# Designing a small binder for a bacterial nucleotidyltransferase

A phenylalanine juts from a strand of our target, a nucleotidyltransferase family protein from an Eisenbacteria bacterium, and an 80-residue minibinder starts out nestled around it. Every structure here, and every gain or loss, is a computational estimate rather than a measurement.

Target sequence: MSDPGTGVDATDSPPLEPLLEVVRILERQGIAVALGGSGLLSALGLAHRVRDWDLTTDLDLAAISAALESYRSQSFGPDGIHADHKVVIPDHGIEVICGFAFQTPHGVVRIPTALTGRWKGVPLGSPEAWGVAYALMGRAEKSELLLDHLARQGADRGIVDRLLREPLPDAIAERLKRLPQSVATSPPGSRPTSSNL

Starting binder: KRKLLKKKEVEYKGVTVTILRYKDGTFEYEFTHKGREYKANSGYPTAREVIKPFLDMLKKYAGFDDDDDLDLFDFDELEQ

Computed backbone of the complex, before any changes:
């Protein structure tokens, strides 16, 4: 019997290999994607269960549909909640958010795809961005998991400043402003290249 | 590109779904519901096989309940 910690993610989440292939196809075509949602929470050790692999991209539906034409996929949108469009690959539990954006009473909040590292070969998204996104979805528990994580580990100033240019509700904007800044190991304004291994 | 052979509209629980049949014998669906456009991006080999993803899309993303009604589809007619 394998240890409970080593076997739980394999039984409670979709297989990782199809996700890596989708990522490889997209990256080979120069399309930046980043892991979000419960996959991001799991990668940070903040959740145990991943129902679907959520990727985001700043490219549109047409670009993603064309790049993934070899997969059996479906799409929809605009969903009016958090995406301009989604492409879904149900056979592998993969969803691609094409245009991560929220309609709010304060205006449209656009969440950029920001790469913060890699996790098991998958490009990792931003806990800052998803902390905001979950708050806008009304998923306060998941939002607080990410924001509390950042309060302990420090936040990326560049990502926070980018998010603060959006028409955020006052409560989330003030919370972002109070996050401590992470200690960078690279010159200001650059991302650590070692996290891409 | 795949050449469209025929299309047929089917009413299902207030949704008009278009079933698209291509010259290569494959099927896709598309529909609009509450201002959102939904579609299959890939061909399915039979009419029955394309209806399953349509029903799953309704339930997972369009707010429909789990009470599927396959009697609303004439699979033999869709295959013609």
């Amino acid at each position: 019997m394998s240890d409970p910690g080593t076997g739980v993610d394999a039984t409670d989440s979709p297989p990782l290999e199809p996700l890596l292939e989708v990522v490889r196809i997209l990256e080979r075509q120069g399309i930046a994607v980043a892991l979000g949602g419960s996959g991001l929470l799991s990668a940070l050790g903040l959740a145990h269960r991943v129902r679907d692999w959520d990727l985001t991209t700043d490219l549109d539906l047409a670009a993603i549909s064309a790049a993934l034409e070899s997969y059996r996929s479906q799409s929809f949108g605009p969903d009016g909640i958090h995406a301009d469009h989604k492409v879904v690959i149900p056979d592998h539990g993969i969803e691609v958010i094409c245009g991560f954006a929220f309609q709010t009473p304060h205006g449209v909040v656009r969440i950029p795809t920001a790469l913060t590292g890699r996790w098991k070969g998958v490009p990792l998204g931003s806990p800052e961005a998803w902390g905001v996104a979950y708050a806008l979805m009304g998923r306060a528990e998941k939002s607080e998991l990410l924001l509390d994580h950042l309060a302990r580990q420090g936040a990326d100033r560049g990502i926070v400043d980018r998010l603060l240019r959006e028409p955020l509700p006052d409560a989330i904007a003030e919370r972002l402003k109070r996050l401590p800044q992470s200690v960078a190991t690279s010159p200001p304004g650059s991302r650590p290249t070692s996290s891409n291994l | 590109k795949r050449k469209l052979l025929k299309k047929k509209e089917v009413e299902y629980k207030g949704v008009t779904v278009t079933i698209l049949r291509y010259k290569d014998g494959t099927f896709e669906y598309e529909f609009t519901h509450k201002g959102r456009e939904y579609k299959a991006n890939s061909g399915y080999p039979t009419a029955r096989e394309v209806i399953k993803p349509f029903l799953d899309m309704l339930k997972k993303y369009a707010g429909f309940d789990d009470d599927d009604d396959l009697d609303l589809f004439d699979f033999d007619e869709l295959e013609q």

That phenylalanine is the target's Phe76. The binder's fourth strand and the following loop run alongside target residues 71 to 79, while a binder helix covers Phe76 and reaches Asp52 and Glu95. Each round changes the running best, initially this starting design.

## 1. N41L and M57V

The binder's loop residue Asn41 hydrogen-bonds to the target's Ser73 and Ser75, and its helix residue Met57 rests against Gln74 and Phe76. Does the variant retain, exceed or fall short of the running best's predicted binding?

It falls far short. Leu41 keeps the backbone bond to Ser73 but cannot make side-chain hydrogen bonds, and the shorter Val57 no longer reaches Gln74. Either loss could be responsible.

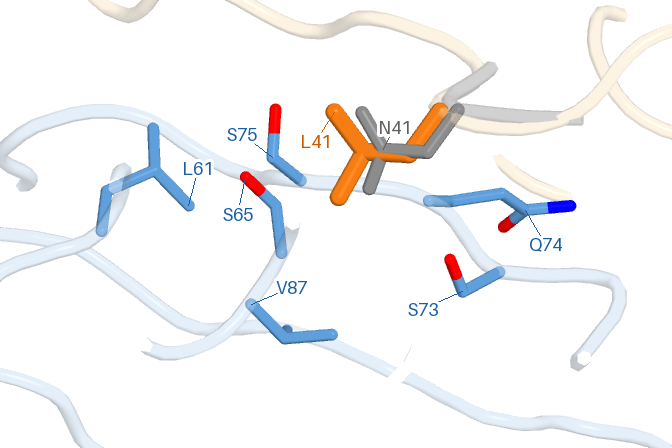
N41L near the target's Ser73, Gln74 and Ser75, with the old side chain gray, the new one orange and target residues blue. Here and below, any dashes link polar atoms that lie close in one sampled model; the text goes by what most predictions agree on, which may be fewer bonds.

## 2. S42E and M57L

The binder's Ser42 hydrogen-bonds to the backbone of the target's Tyr71 and Ser73, while Met57 touches Gln74 and Phe76. Would you call the result a stronger or weaker predicted binder?

Much weaker, and no reliable bound arrangement emerges. Glutamate may be too large for serine's niche, or branched leucine may fit less readily than flexible methionine.

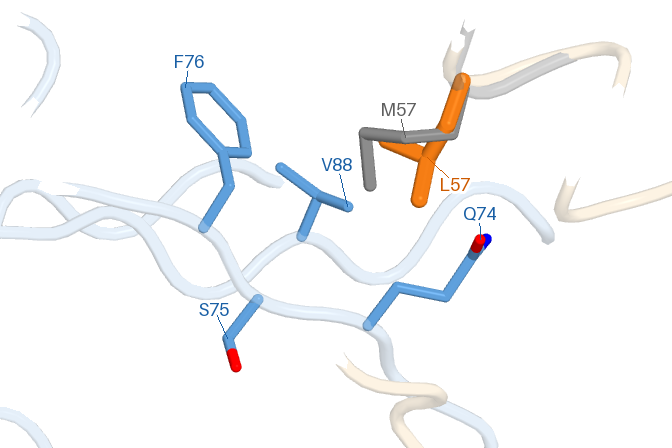
M57L overlaid on the earlier design's pose, near the target's Gln74, Phe76 and Val88.

## 3. R36D, K39E, Y44E and P53L

On the binder's strand, Arg36 contacts the target's Pro78 and Asp79, and Lys39 pairs backbones with Ser75. In the loop, Tyr44 leans on Arg72; in the helix, Pro53 grazes Gln74. Should we expect the binder to improve?

No, expect a steep decline. Glu44 gains a salt bridge to Arg72, and Glu39 and Leu53 add hydrogen bonds, but Asn41 and Ser42 each lose one. Asp36 also brings negative charge beside the target's Asp79, a plausible penalty.

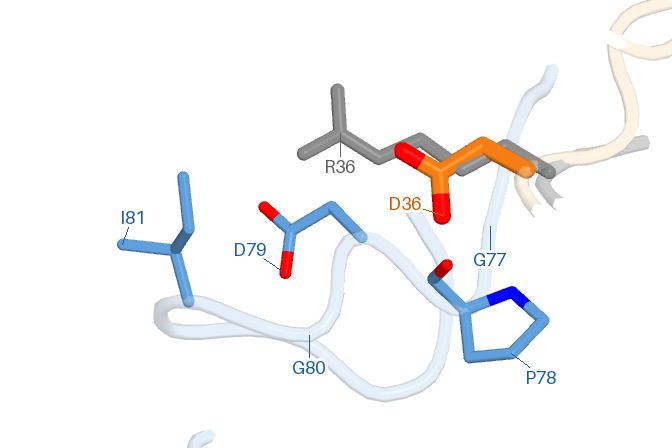
R36D beside the target's Pro78 and Asp79.

## 4. E37G, S42A, G43V and M57Q

The binder's Glu37 pairs backbones with the target's Gly77, Ser42 bonds to Tyr71 and Ser73, neighboring Gly43 brushes Arg72, and Met57 covers Phe76. Is the variant predicted to bind less well than the running best?

Yes, far less well, with no dependable docking to inspect. Glycine may loosen the strand, alanine lacks serine's hydroxyl, valine restricts the loop, and glutamine is more polar than methionine. Any could contribute.

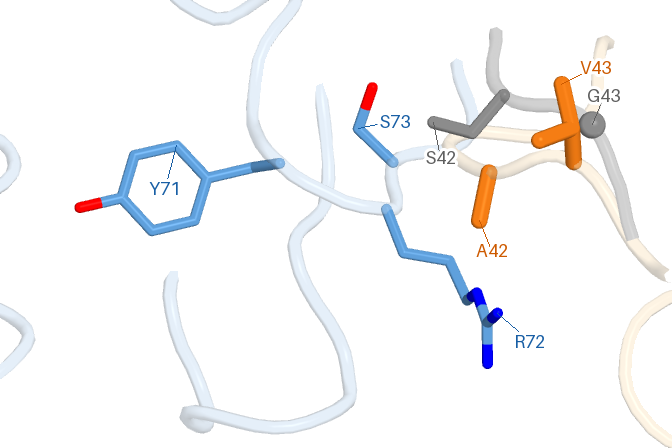
S42A and G43V superimposed on the earlier pose, by the target's Tyr71, Arg72 and Ser73.

## 5. K39V and P53A

The binder's Lys39 holds the target's Ser75 through its backbone, and Pro53 only skims Gln74. Does predicted binding hold, rise or fall?

It rises, and this becomes the running best. Both positions keep their contacts, while the binder's Arg36 now touches Phe76 and forms a salt bridge with Asp79. Valine suits strands and alanine suits helices, so the pair may steady the binder's fold.

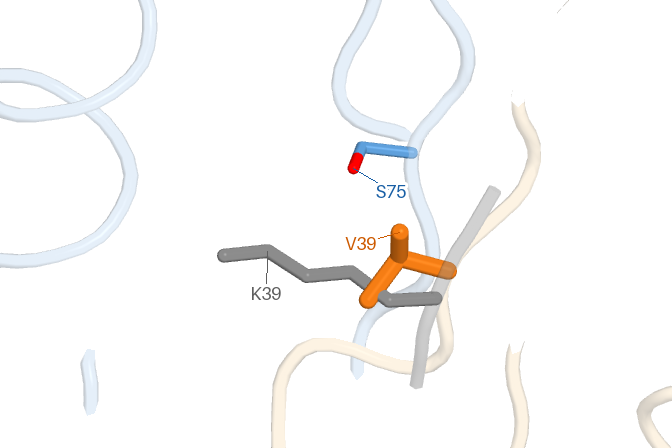
K39V next to the target's Ser75.

## 6. E37D and K60L

The binder's Glu37 pairs with the target's Gly77, and its helix residue Lys60 forms salt bridges with Asp52 and Glu95. Would these changes make a stronger or weaker binder in the model?

A much weaker one. Asp37 preserves the pairing, but Leu60 makes no lasting contact, and Arg36 loses its salt bridge. Removing a positive charge from between acidic residues is a likely cost.

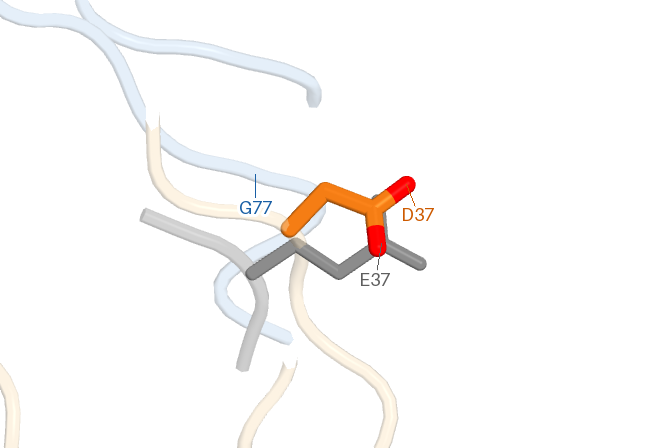
E37D alongside the target's Gly77.

## 7. A53G and M57W

In the binder's helix, Ala53 grazes the target's Gln74, and Met57 lies against Gln74 and Phe76. Should we expect an improvement?

No, expect a large drop, with no convincing placement on the target. Tryptophan may crowd the interface, and glycine may weaken the helix.

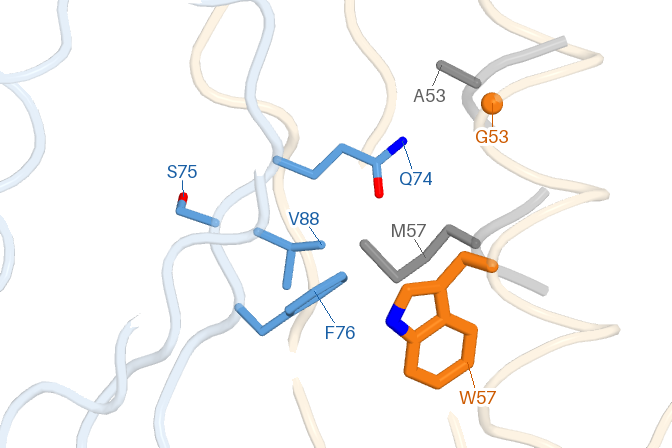
M57W and A53G near the target's Gln74, Phe76 and Val88.

## 8. E28Q and F54M

The binder's Glu28, on its third strand, has no steady target contact, and helix residue Phe54 scarcely meets Gln74. Does the variant bind less well in the prediction?

No, it is predicted to bind better and becomes the running best. Neither new residue gains a contact, though the binder's Ser42 adds a backbone bond with Ser73. The contacts explain little, so the benefit may be indirect.

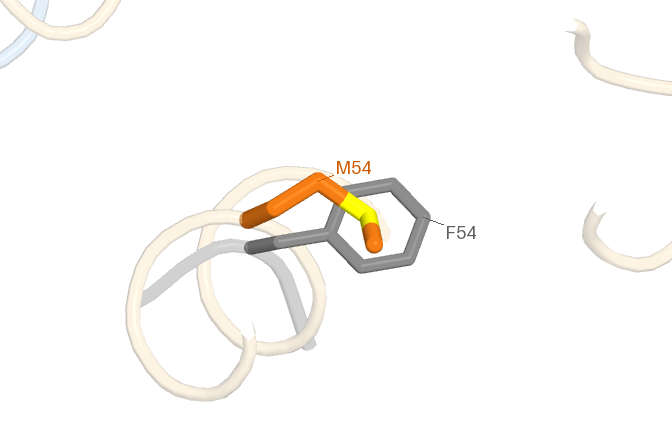
F54M, with no target residue near enough to draw.

## 9. N41G and S42Y

The binder's Asn41 hydrogen-bonds to the target's Ser73 and Ser75, and Ser42 to the backbone of Tyr71 and Ser73. Does the variant match, exceed or fall short of the running best's computed binding?

It falls short. Backbone pairing survives and Tyr42 settles against Tyr71 and Arg72, but the side-chain hydrogen bonds vanish and the binder's Tyr44 leaves Arg72. The added bulk apparently cannot make up for those losses.

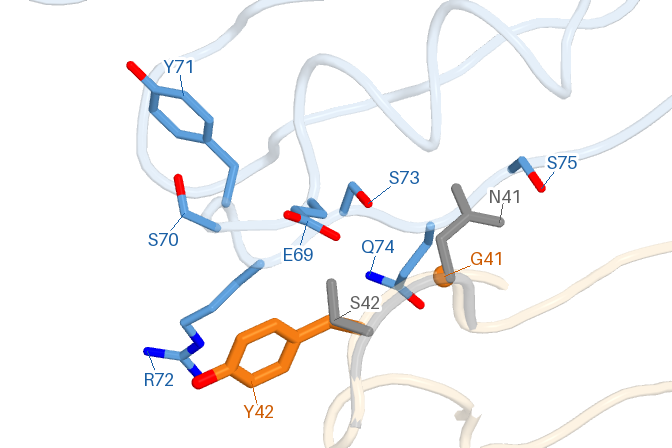
S42Y and N41G along the target's Tyr71 to Ser75.

## 10. E37R and K60I

The binder's Glu37 pairs with the target's Gly77, and Lys60 currently forms a salt bridge with Asp52. Would you predict a stronger or weaker binder?

Far weaker. Arg37 keeps the backbone bond, while Ile60 has no steady partner. The echo of round 6 points toward the missing lysine, although position 37 changes both times.

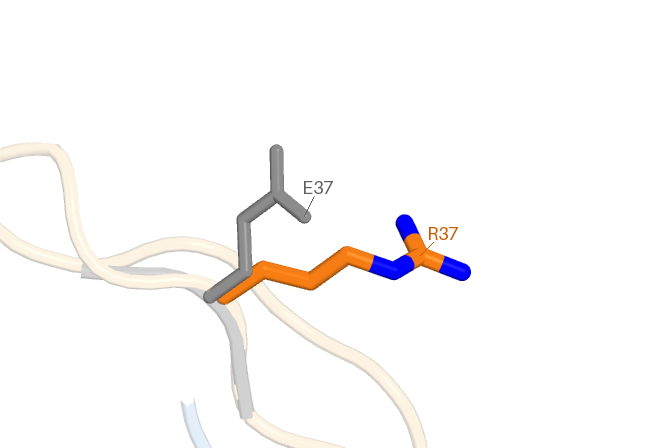
E37R, with no target residue within drawing range.

## 11. R36I, E37M, S42D and K60I

The binder's Arg36 and Lys60 form salt bridges with the target's Asp79 and Asp52, Glu37 pairs with Gly77, and Ser42 bonds to Tyr71 and Ser73. Should we expect binding to improve?

No, expect a sharp decline, and the model cannot place the binder with confidence. Losing both positive charges while altering the loop serine may be too much at once.

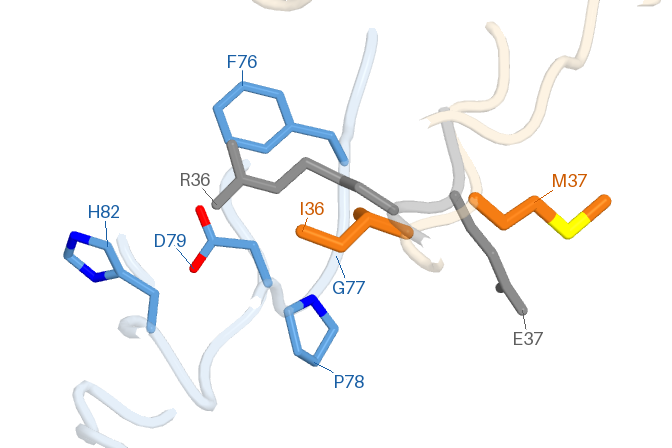
R36I and E37M set onto the earlier pose, near the target's Phe76, Gly77, Pro78 and Asp79.

## 12. N41H and M57H

The binder's Asn41 bonds to the target's Ser73 and Ser75, and both it and Met57 press against Gln74. Is the variant expected to bind less well?

Yes, much less well, and its position is uncertain. Histidine's rigid, polar ring may reproduce neither asparagine's bonding geometry nor methionine's pliable packing.

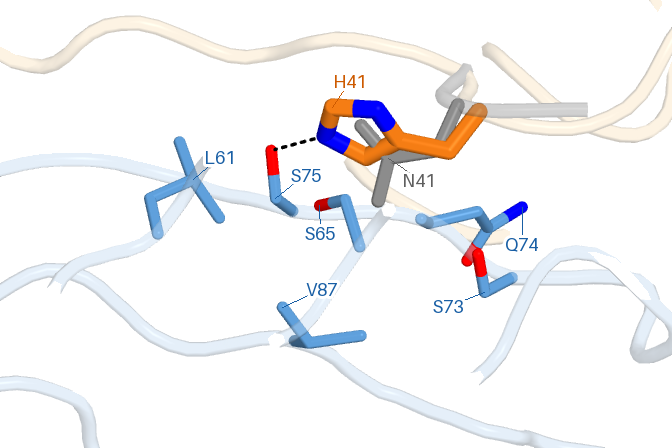
N41H near the target's Ser73, Gln74 and Ser75.

## 13. K23E, F31A, R36M and Y38F

The binder's Lys23, in a loop, and Phe31, on the third strand, make no lasting target contact. Arg36 bonds to the target's Gly77 and Asp79, and Tyr38 rests on Phe76. Is predicted binding retained, raised or lowered?

Raised, giving a new running best. Met36 gives up the salt bridge but lies along Phe76, Gly77, Pro78 and Asp79. Phe38 stays on Phe76, Met57 now reaches Val88, and Glu23 and Ala31 remain out of contact. Better nonpolar packing is a plausible reason, though no single change can take the credit.

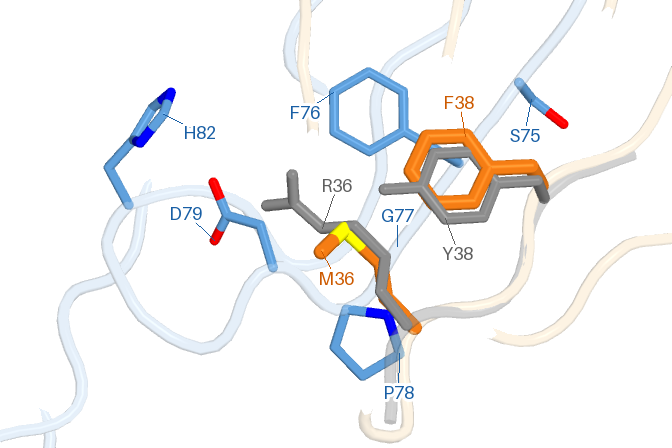
R36M and Y38F beside the target's Phe76, Gly77, Pro78 and Asp79.

## 14. F38I and V39Y

The binder's Phe38 sits against the target's Phe76, and Val39 pairs backbones with Ser75. Would you call this variant stronger or weaker in the prediction?

Weaker. Ile38 still touches Phe76, and Tyr39 adds packing on Ser75, so the contacts give no clear reason. An aromatic ring at position 38 may simply fit better.

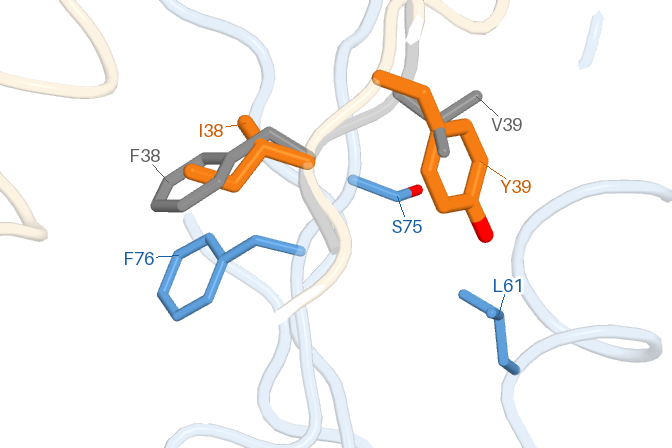
V39Y and F38I by the target's Ser75 and Phe76.

## 15. M36F and Y61R

The binder's Met36 lines the target's Phe76 to Asp79. Its helix residue Tyr61 contacts Phe76 and Val88 and hydrogen-bonds to Glu95. Should we expect a better binder?

No, expect a much poorer one. Arg61 gains a salt bridge with Glu95 but leaves Val88 and approaches the target's positively charged Lys86. Phe36 loses Gly77 and Pro78. Repulsion and reduced packing may both count.

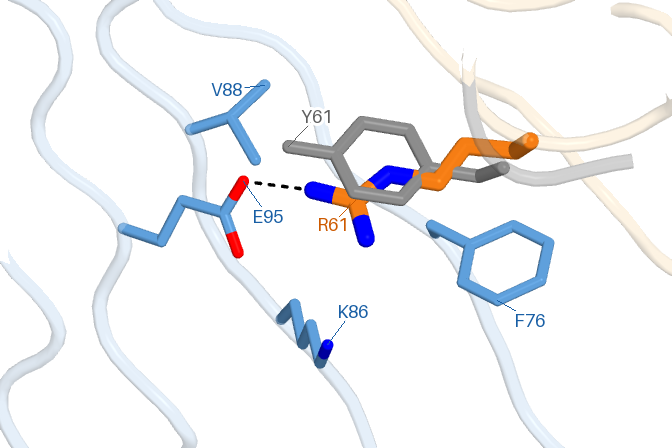
Y61R among the target's Phe76, Lys86, Val88 and Glu95.

## What the predictions favor

The best design comes from round 13 and carries the changes from rounds 5, 8 and 13. It is predicted to bind far better than the start, with a confidently modelled interface.

Final binder: KRKLLKKKEVEYKGVTVTILRYEDGTFQYEATHKGMEFVANSGYPTAREVIKAMLDMLKKYAGFDDDDDLDLFDFDELEQ

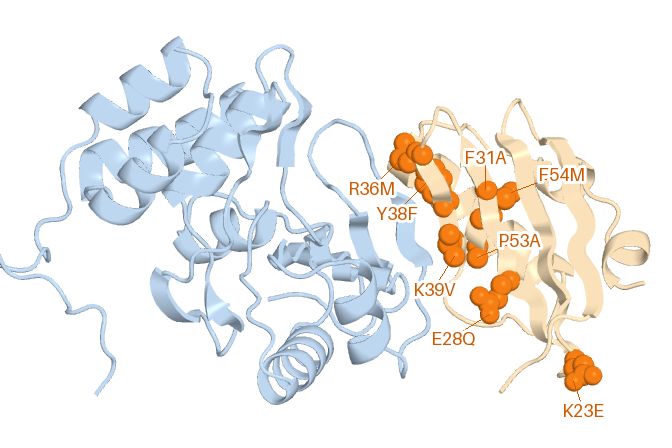
The final complex, with the target pale blue, the binder pale orange and side chains that differ from the start as orange spheres.

The predictions favor surrounding the target's Phe76 with nonpolar surface: flexible methionines at binder positions 36 and 57, and aromatic rings at 38 and 61. Binder residues 37, 39 and 41 pair backbones with the target's Gly77, Ser75 and Ser73. Small polar side chains at 41 and 42 add hydrogen bonds, Tyr29 bonds to Gln74, Tyr44 rests on Arg72, and Lys60 supplies positive charge to Asp52 and Glu95.

Since changes always come in groups, the cautions are inferences. Every variant replacing the binder's Asn41, Ser42, Met57 or Lys60 fares worse in the predictions. Avoid acid beside the target's Asp79, positive charge beside its Lys86, and gaining a salt bridge at the expense of packing around Phe76.